# Mutating a minibinder against 6-carboxy-5,6,7,8-tetrahydropterin synthase

The target is 6-carboxy-5,6,7,8-tetrahydropterin synthase from Actinomycetes.

Target sequence: MTHSVTVRHNFETAHRLPHLPGKCTSLHGHSWWTEVTVEAPKLAAGLVVEFGPFKRALRQWIDTHLDHGVMLGPNDPLLPVLRSFDCKAYEVTGWPTVENVAALLADMAAGVLRDLVRAPGARVTRVHLAETHVNAATWIAS

Starting binder: RRRRRDDDDGEEEEEEKEELLEKLEMLLELFEEVRRNERKYGDPERTRVVLEIMRHALEKALERLS

A model of the two together, with the target as the first chain:
């Protein structure tokens, strides 16, 4: 038996994918929505993890690094330019595709979870990331 | 570490100003590209976040030049 809980967060963030033709080459923004799922085989005190602390830590990381900022690939020459003007700019390993950003969020959420009181065996198993109402990627733990 | 005195050990100051102007030039080129894409694609949601970032960057550049 597996118990799961899901939390949701949004962020307003620009990105660019200069290796692709068309609309994605130039800097552009989205209203992103992410869902993060944690699963555990058994509950502790009836919980997988407390929503409050988990949501607050995720929110704080997103507010610090992504919200009202830019996601850029490594070696993007815009990165040092924007940082020199105190713009929030986050370097995403690889290109900042929806798939890679979902994986980034999964890794971040796993780190947050390790620092919290949680049910035994609790782990992040799924991150859904919508960049628009119609386009999304889902990261699933192996 | 701005120099308080208006003295003319200007080589480091000129290099810093050139670096700022080069970065500002890259920012202005990005502005032109965003304007061109807004005209071409006409999507306000895609553009709003970028314009907010550009406004912030220009405000910071102005602070450093003043």
């Amino acid at each position: 038996m597996t118990h799961s809980v899901t939390v949701r967060h949004n962020f307003e963030t620009a990105h660019r994918l200069p290796h692709l033709p068309g609309k994605c080459t130039s800097l552009h923004g989205h209203s992103w929505w992410t869902e993060v799922t944690v699963e555990a085989p058994k509950l502790a005190a009836g919980l997988v993890v407390e929503f409050g602390p988990f949501k607050r830590a995720l929110r704080q990381w997103i507010d610090t690094h992504l919200d009202h900022g830019v996601m850029l690939g490594p070696n993007d020459p815009l990165l040092p330019v924007l940082r020199s003007f105190d713009c929030k700019a986050y370097e995403v390993t690889g290109w900042p595709t929806v798939e890679n950003v979902a994986a980034l969020l999964a890794d971040m959420a796993a780190g947050v979870l390790r620092d919290l009181v949680r049910a035994p065996g609790a782990r992040v198993t799924r991150v859904h990331l919508a960049e628009t109402h119609v386009n999304a990627a889902t990261w699933i733990a192996s | 570490r701005r120099r308080r005195r208006d003295d003319d050990d200007g080589e480091e100051e000129e290099e810093e100003k050139e670096e700022l102007l080069e970065k500002l030039e890259m920012l202005l080129e990005l502005f032109e590209e965003v304007r061109r894409n807004e005209r071409k694609y006409g999507d306000p949601e895609r553009t709003r976040v970028v314009l907010e970032i550009m406004r912030h960057a220009l405000e910071k550049a102005l602070e450093r030049l003043s």

Every structure and binding outcome here is predicted, and none has been measured.

## L27E + L30F + E45D + V50L

This candidate greatly underperforms the starting binder in silico. Originally, binder L27 touches target F85, binder L30 and V50 share target L27, and binder E45 hydrogen-bonds to target S31. The candidate cannot be placed reliably. Putting a charge beside the target's phenylalanine may be costly, but no mutation is isolated.

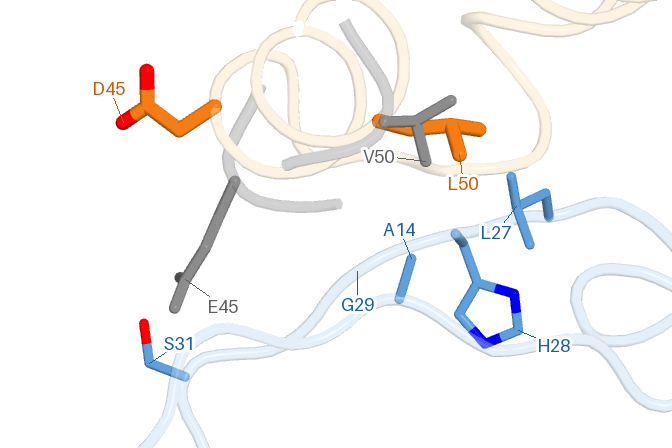
V50L and E45D overlaid on the earlier pose near target L27, H28 and S31, with old side chains gray, new ones orange and target residues blue. Throughout, dashed lines are the polar contacts of just the one model drawn; the text goes by what most predictions agree on, which may be fewer bonds.

## R46T + A61I

By the model, this pair is far less likely to bind and has no dependable pose. In the parent sequence, binder R46 hydrogen-bonds to the backbone of target K23 and lies against target H28, while binder A61 meets target F85. Threonine probably lacks arginine's reach, although the larger isoleucine could also contribute.

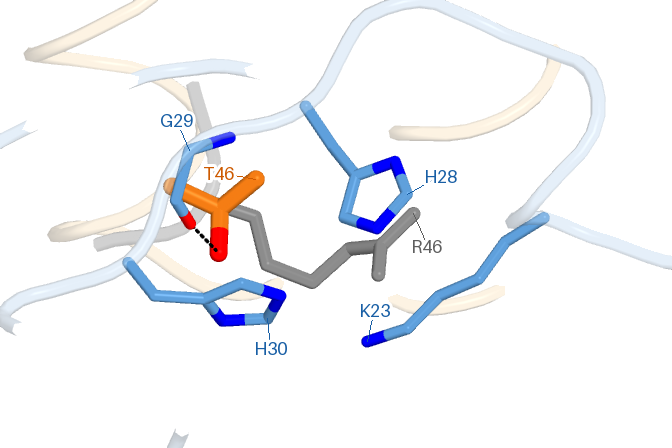
R46T beside target K23, H28 and G29.

## Y41Q + V49H + E52Q + K60F

The candidate underperforms in silico, and its placement is uncertain. It puts a larger, polar ring where binder V49 fits against target E12, T13 and A14. It also removes the charge that pairs binder K60 with target D86. Either change might matter, as might the two glutamines.

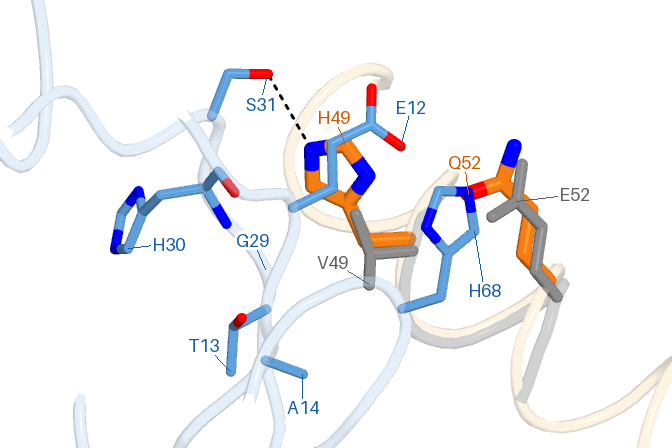
V49H and E52Q near target E12, A14 and H68.

## K23N + M26F + R46M + A61P

These mutations make binding less likely, by the model, and no clear pose emerges. Binder K23 and M26 originally lean on target V81. Methionine at binder position 46 cannot donate arginine's side-chain hydrogen bond, and proline at 61 may distort the second helix.

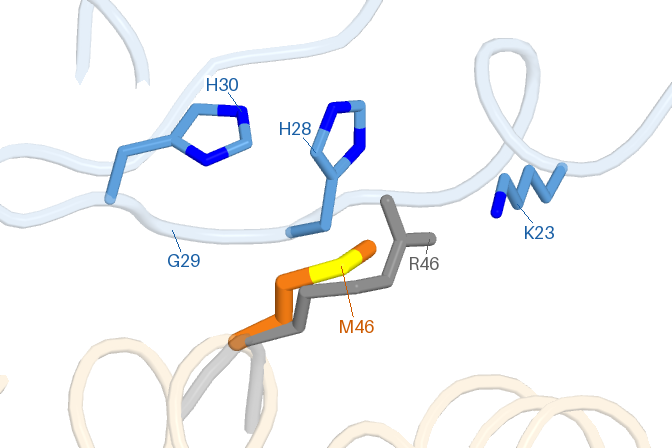
R46M with target K23, H28 and H30.

## L20F + E33Q + R46K + A61G

In silico, this set underperforms the parent sequence, without a trustworthy pose. Lysine keeps the charge of binder R46 but not its branched hydrogen-bonding group. Binder L20 and A61, both against target F85, change too, so the cause stays open.

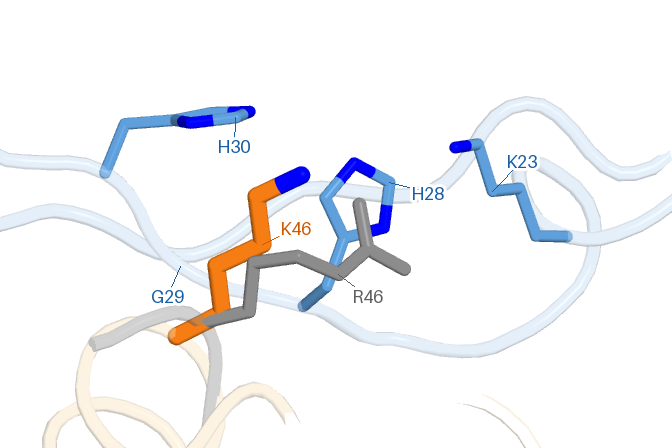
R46K near target K23, H28 and G29.

## V50P

V50P greatly outperforms the starting binder in silico and enters the parent sequence. Proline keeps valine's contacts with target L27 and H28 and adds target A14. Binder I53 gains target L82, while binder V49 loses target G29. The compact, rigid ring may seat the second helix more snugly, despite proline's usual cost in helices.

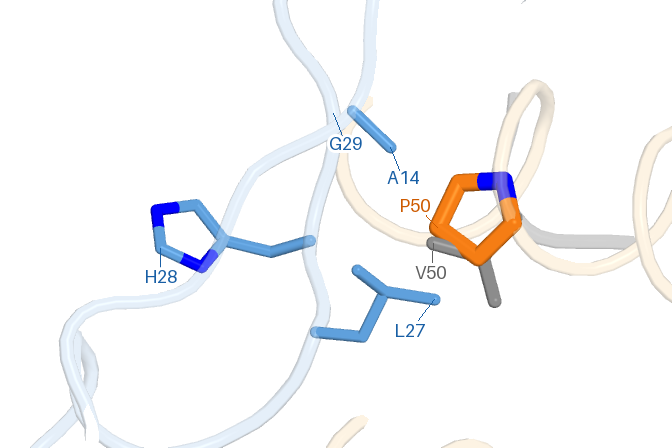
V50P among target A14, L27, H28 and G29.

## N37D + R55A

This candidate is more likely to bind, by the model, and both mutations carry forward. Binder D37 keeps asparagine's hydrogen bond to target S26 but not its packing, and binder E33 loses its own bond to that serine. Binder position 55 makes no lasting target contact either way. The contacts do not explain the gain.

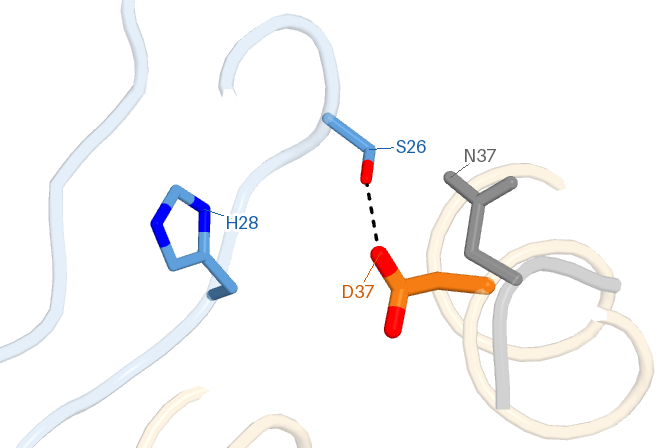
N37D beside target S26 and H28.

## L20F + K23A + E52R + I53F

The combination underperforms badly in silico. Binder R52 trades a hydrogen bond to target H68 for a salt bridge with target E12, and binder F20 and F53 keep their predecessors' partners. However, binder A23 no longer reaches target V81 or S84, and binder H56 releases target D86 and C87. These losses may outweigh the new ion pair.

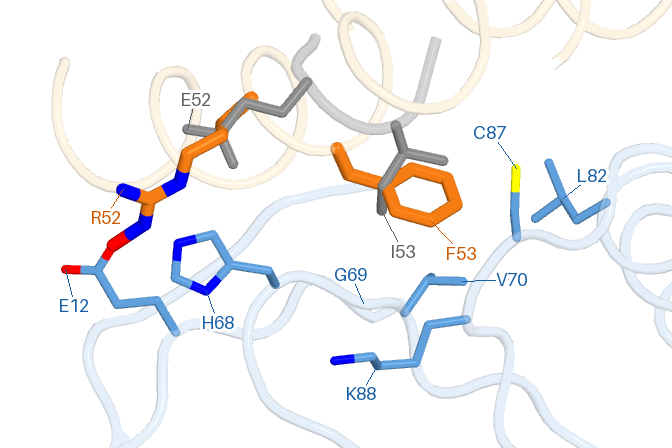
I53F and E52R near target E12, H68, V70 and L82.

## L27E + E33K

Binding becomes far less likely, by the model, with no convincing pose. In the parent sequence, binder L27 covers target V81 and F85, and binder E33 forms a salt bridge with target R16. Both mutations look unsuitable: one brings a carboxylate to a hydrophobic patch, and the other could turn attraction into repulsion.

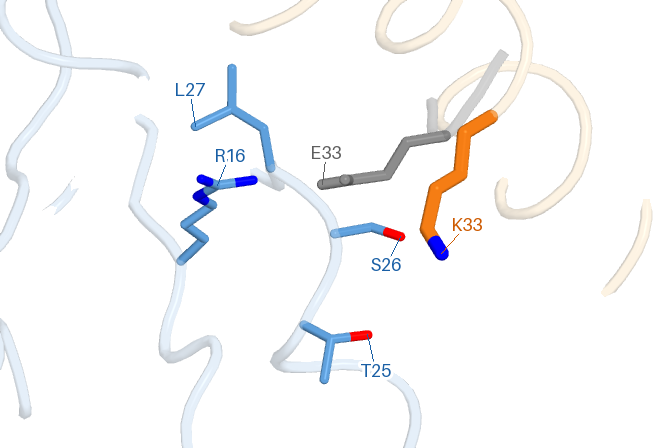
E33K near target R16, S26 and L27.

## L27W + D37L + A57W + A61I

This candidate underperforms by a wide margin in silico and cannot be positioned with confidence. Binder positions 27, 57 and 61 all border target F85, so enlarging them together probably crowds it. Leucine also cannot reproduce the hydrogen bond from the binder D37 side chain to target S26.

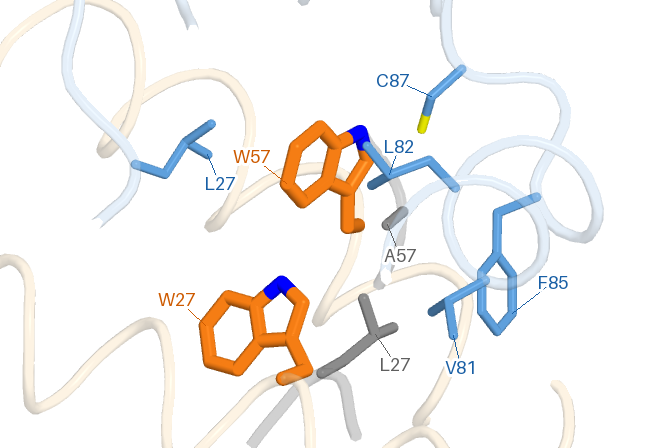
A57W and L27W around target V81, L82 and F85.

## K60R

K60R performs about like the parent sequence in silico and is not adopted. Arginine retains lysine's contact with target F85 and also touches target D86. The two long, positive side chains seem interchangeable here.

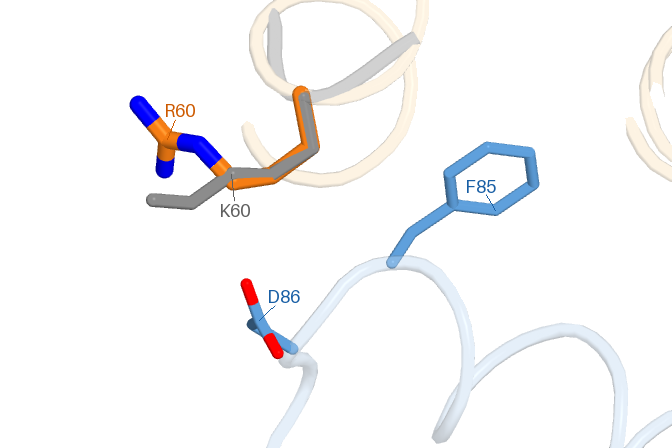
K60R beside target F85 and D86.

## A61V

With A61V, binding is about as likely as before, by the model, so alanine stays. Both residues touch target F85. Binder K23 gains a hydrogen bond to target S84, and binder K60 a salt bridge with target D86, without evident benefit.

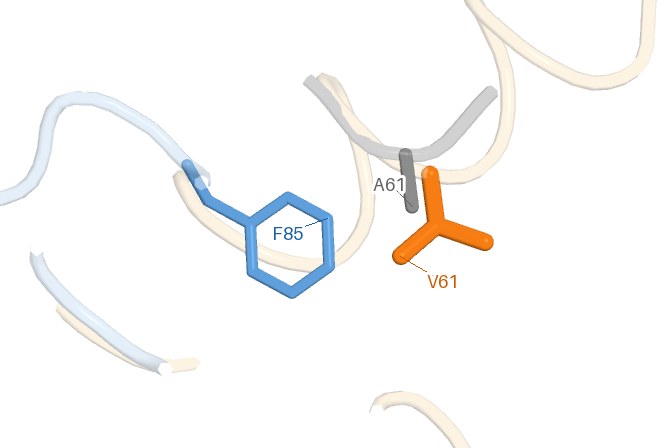
A61V next to target F85.

## V49L

V49L underperforms in silico. Leucine keeps valine's contacts with target E12, T13 and A14 and adds target H68. On the other helix, however, binder E33 and D37 lose hydrogen bonds to target L27 and S26, respectively. The longer side chain may nudge the binder away from that loop.

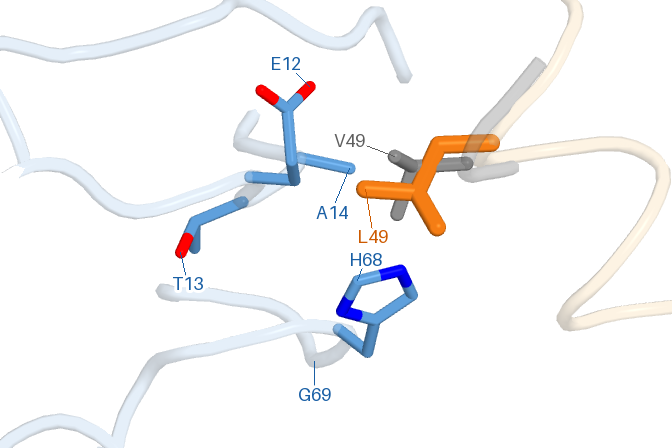
V49L among target E12, T13, A14 and H68.

## L30V + Y41H + M54L + K60R

This candidate outperforms in silico and becomes the parent sequence. Binder L54 reaches target L27, whereas methionine had no steady partner, and the smaller binder V30 still touches target L27 and L78. Binder R60 adds a salt bridge with target D86. Binder H41 stays against target K23 but gives up tyrosine's hydrogen bonds. Better hydrophobic fit is plausible, since K60R alone is neutral, but no single mutation can claim the gain.

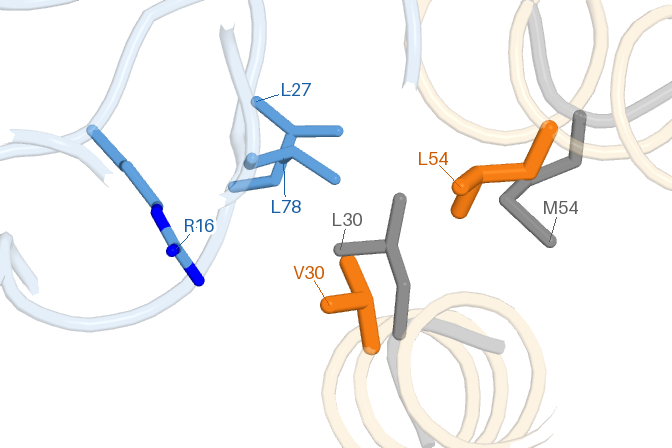
L30V and M54L near target R16, L27 and L78.

## D7G + A61V

The pair roughly matches the parent sequence in silico and is not retained. Binder position 7 has no persistent target contact before or after. Valine again takes alanine's place against target F85, and a new hydrogen bond from binder H56 to that residue's backbone brings no clear advantage.

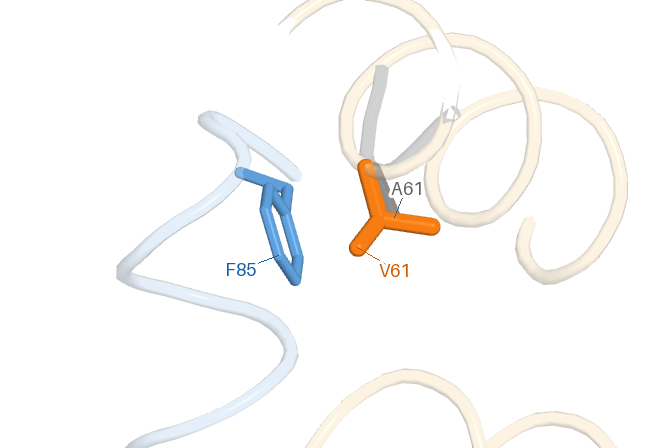
A61V alongside target F85.

## M26A + V30W + V34Q + R60V

By the model, this candidate is much less likely to bind. Shortening binder M26 loses target P77 and L78, and binder V60 cannot pair with target D86. Binder W30 reaches no new partners despite its bulk, while binder Q34 adds a hydrogen bond to the backbone of target L27. Lost packing, lost charge and crowding may all contribute.

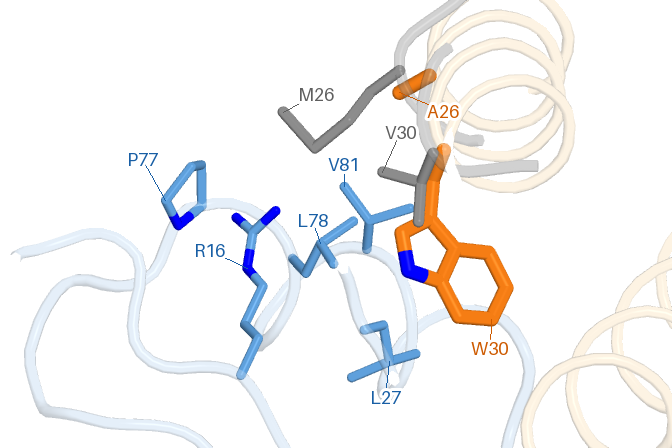
V30W and M26A near target L27, P77, L78 and V81.

## K23L

K23L underperforms the parent sequence in silico. Leucine preserves the packing against target V81 and F85 but loses lysine's hydrogen bond to target S84. Binder R64 also loses its bond to that serine's backbone. The position seems to suit a hydrocarbon stem with a polar tip.

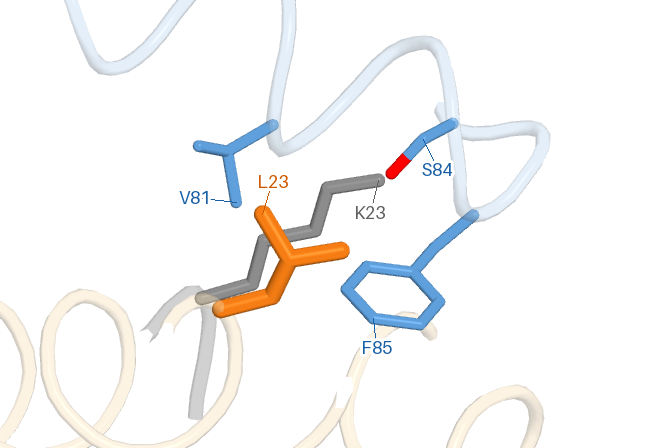
K23L beside target V81, S84 and F85.

## The resulting binder

The best design carries L30V + N37D + Y41H + V50P + M54L + R55A + K60R. It far outperforms the starting binder in silico, and its interface is confidently predicted.

Final sequence: RRRRRDDDDGEEEEEEKEELLEKLEMLLEVFEEVRRDERKHGDPERTRVPLEILAHALERALERLS

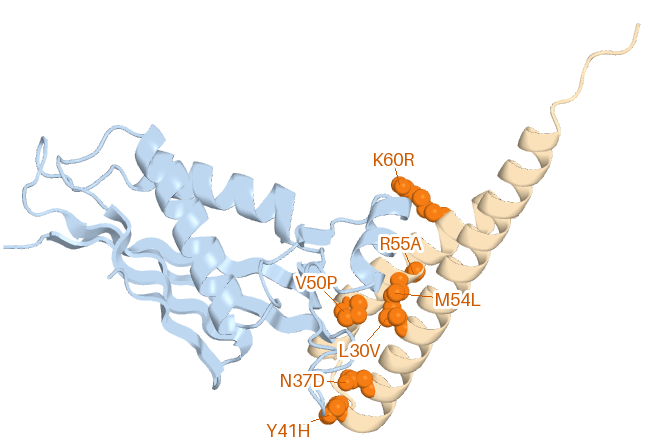
The whole final complex, with the target pale blue, the binder pale orange and side chains that differ from the start as orange spheres.

## What this target wants

The predictions favor two helices that cover target L27 and F85 with small to medium hydrophobic side chains. Binder V30, V34, P50 and L54 gather around target L27, and proline at 50 is the only mutation shown to help alone. Binder L20, L27, A57 and A61 surround target F85, with valine tolerated at 61. Binder M26 extends the packing to target P77 and L78, and binder I53 to target V70 and L82.

At the edges, the favored design uses long side chains with polar ends. Binder K23 and R64 bond to target S84, binder R46 to the backbone of target K23, and binder E52 to target H68. Lysine or arginine serves at binder position 60, near target D86.

The predictions argue directly against leucine at binder positions 23 and 49. Less certainly, because these mutations come only in combinations, they discourage glutamate at binder position 27, replacing binder R46, shortening binder M26 and pushing tryptophan into either hydrophobic cluster.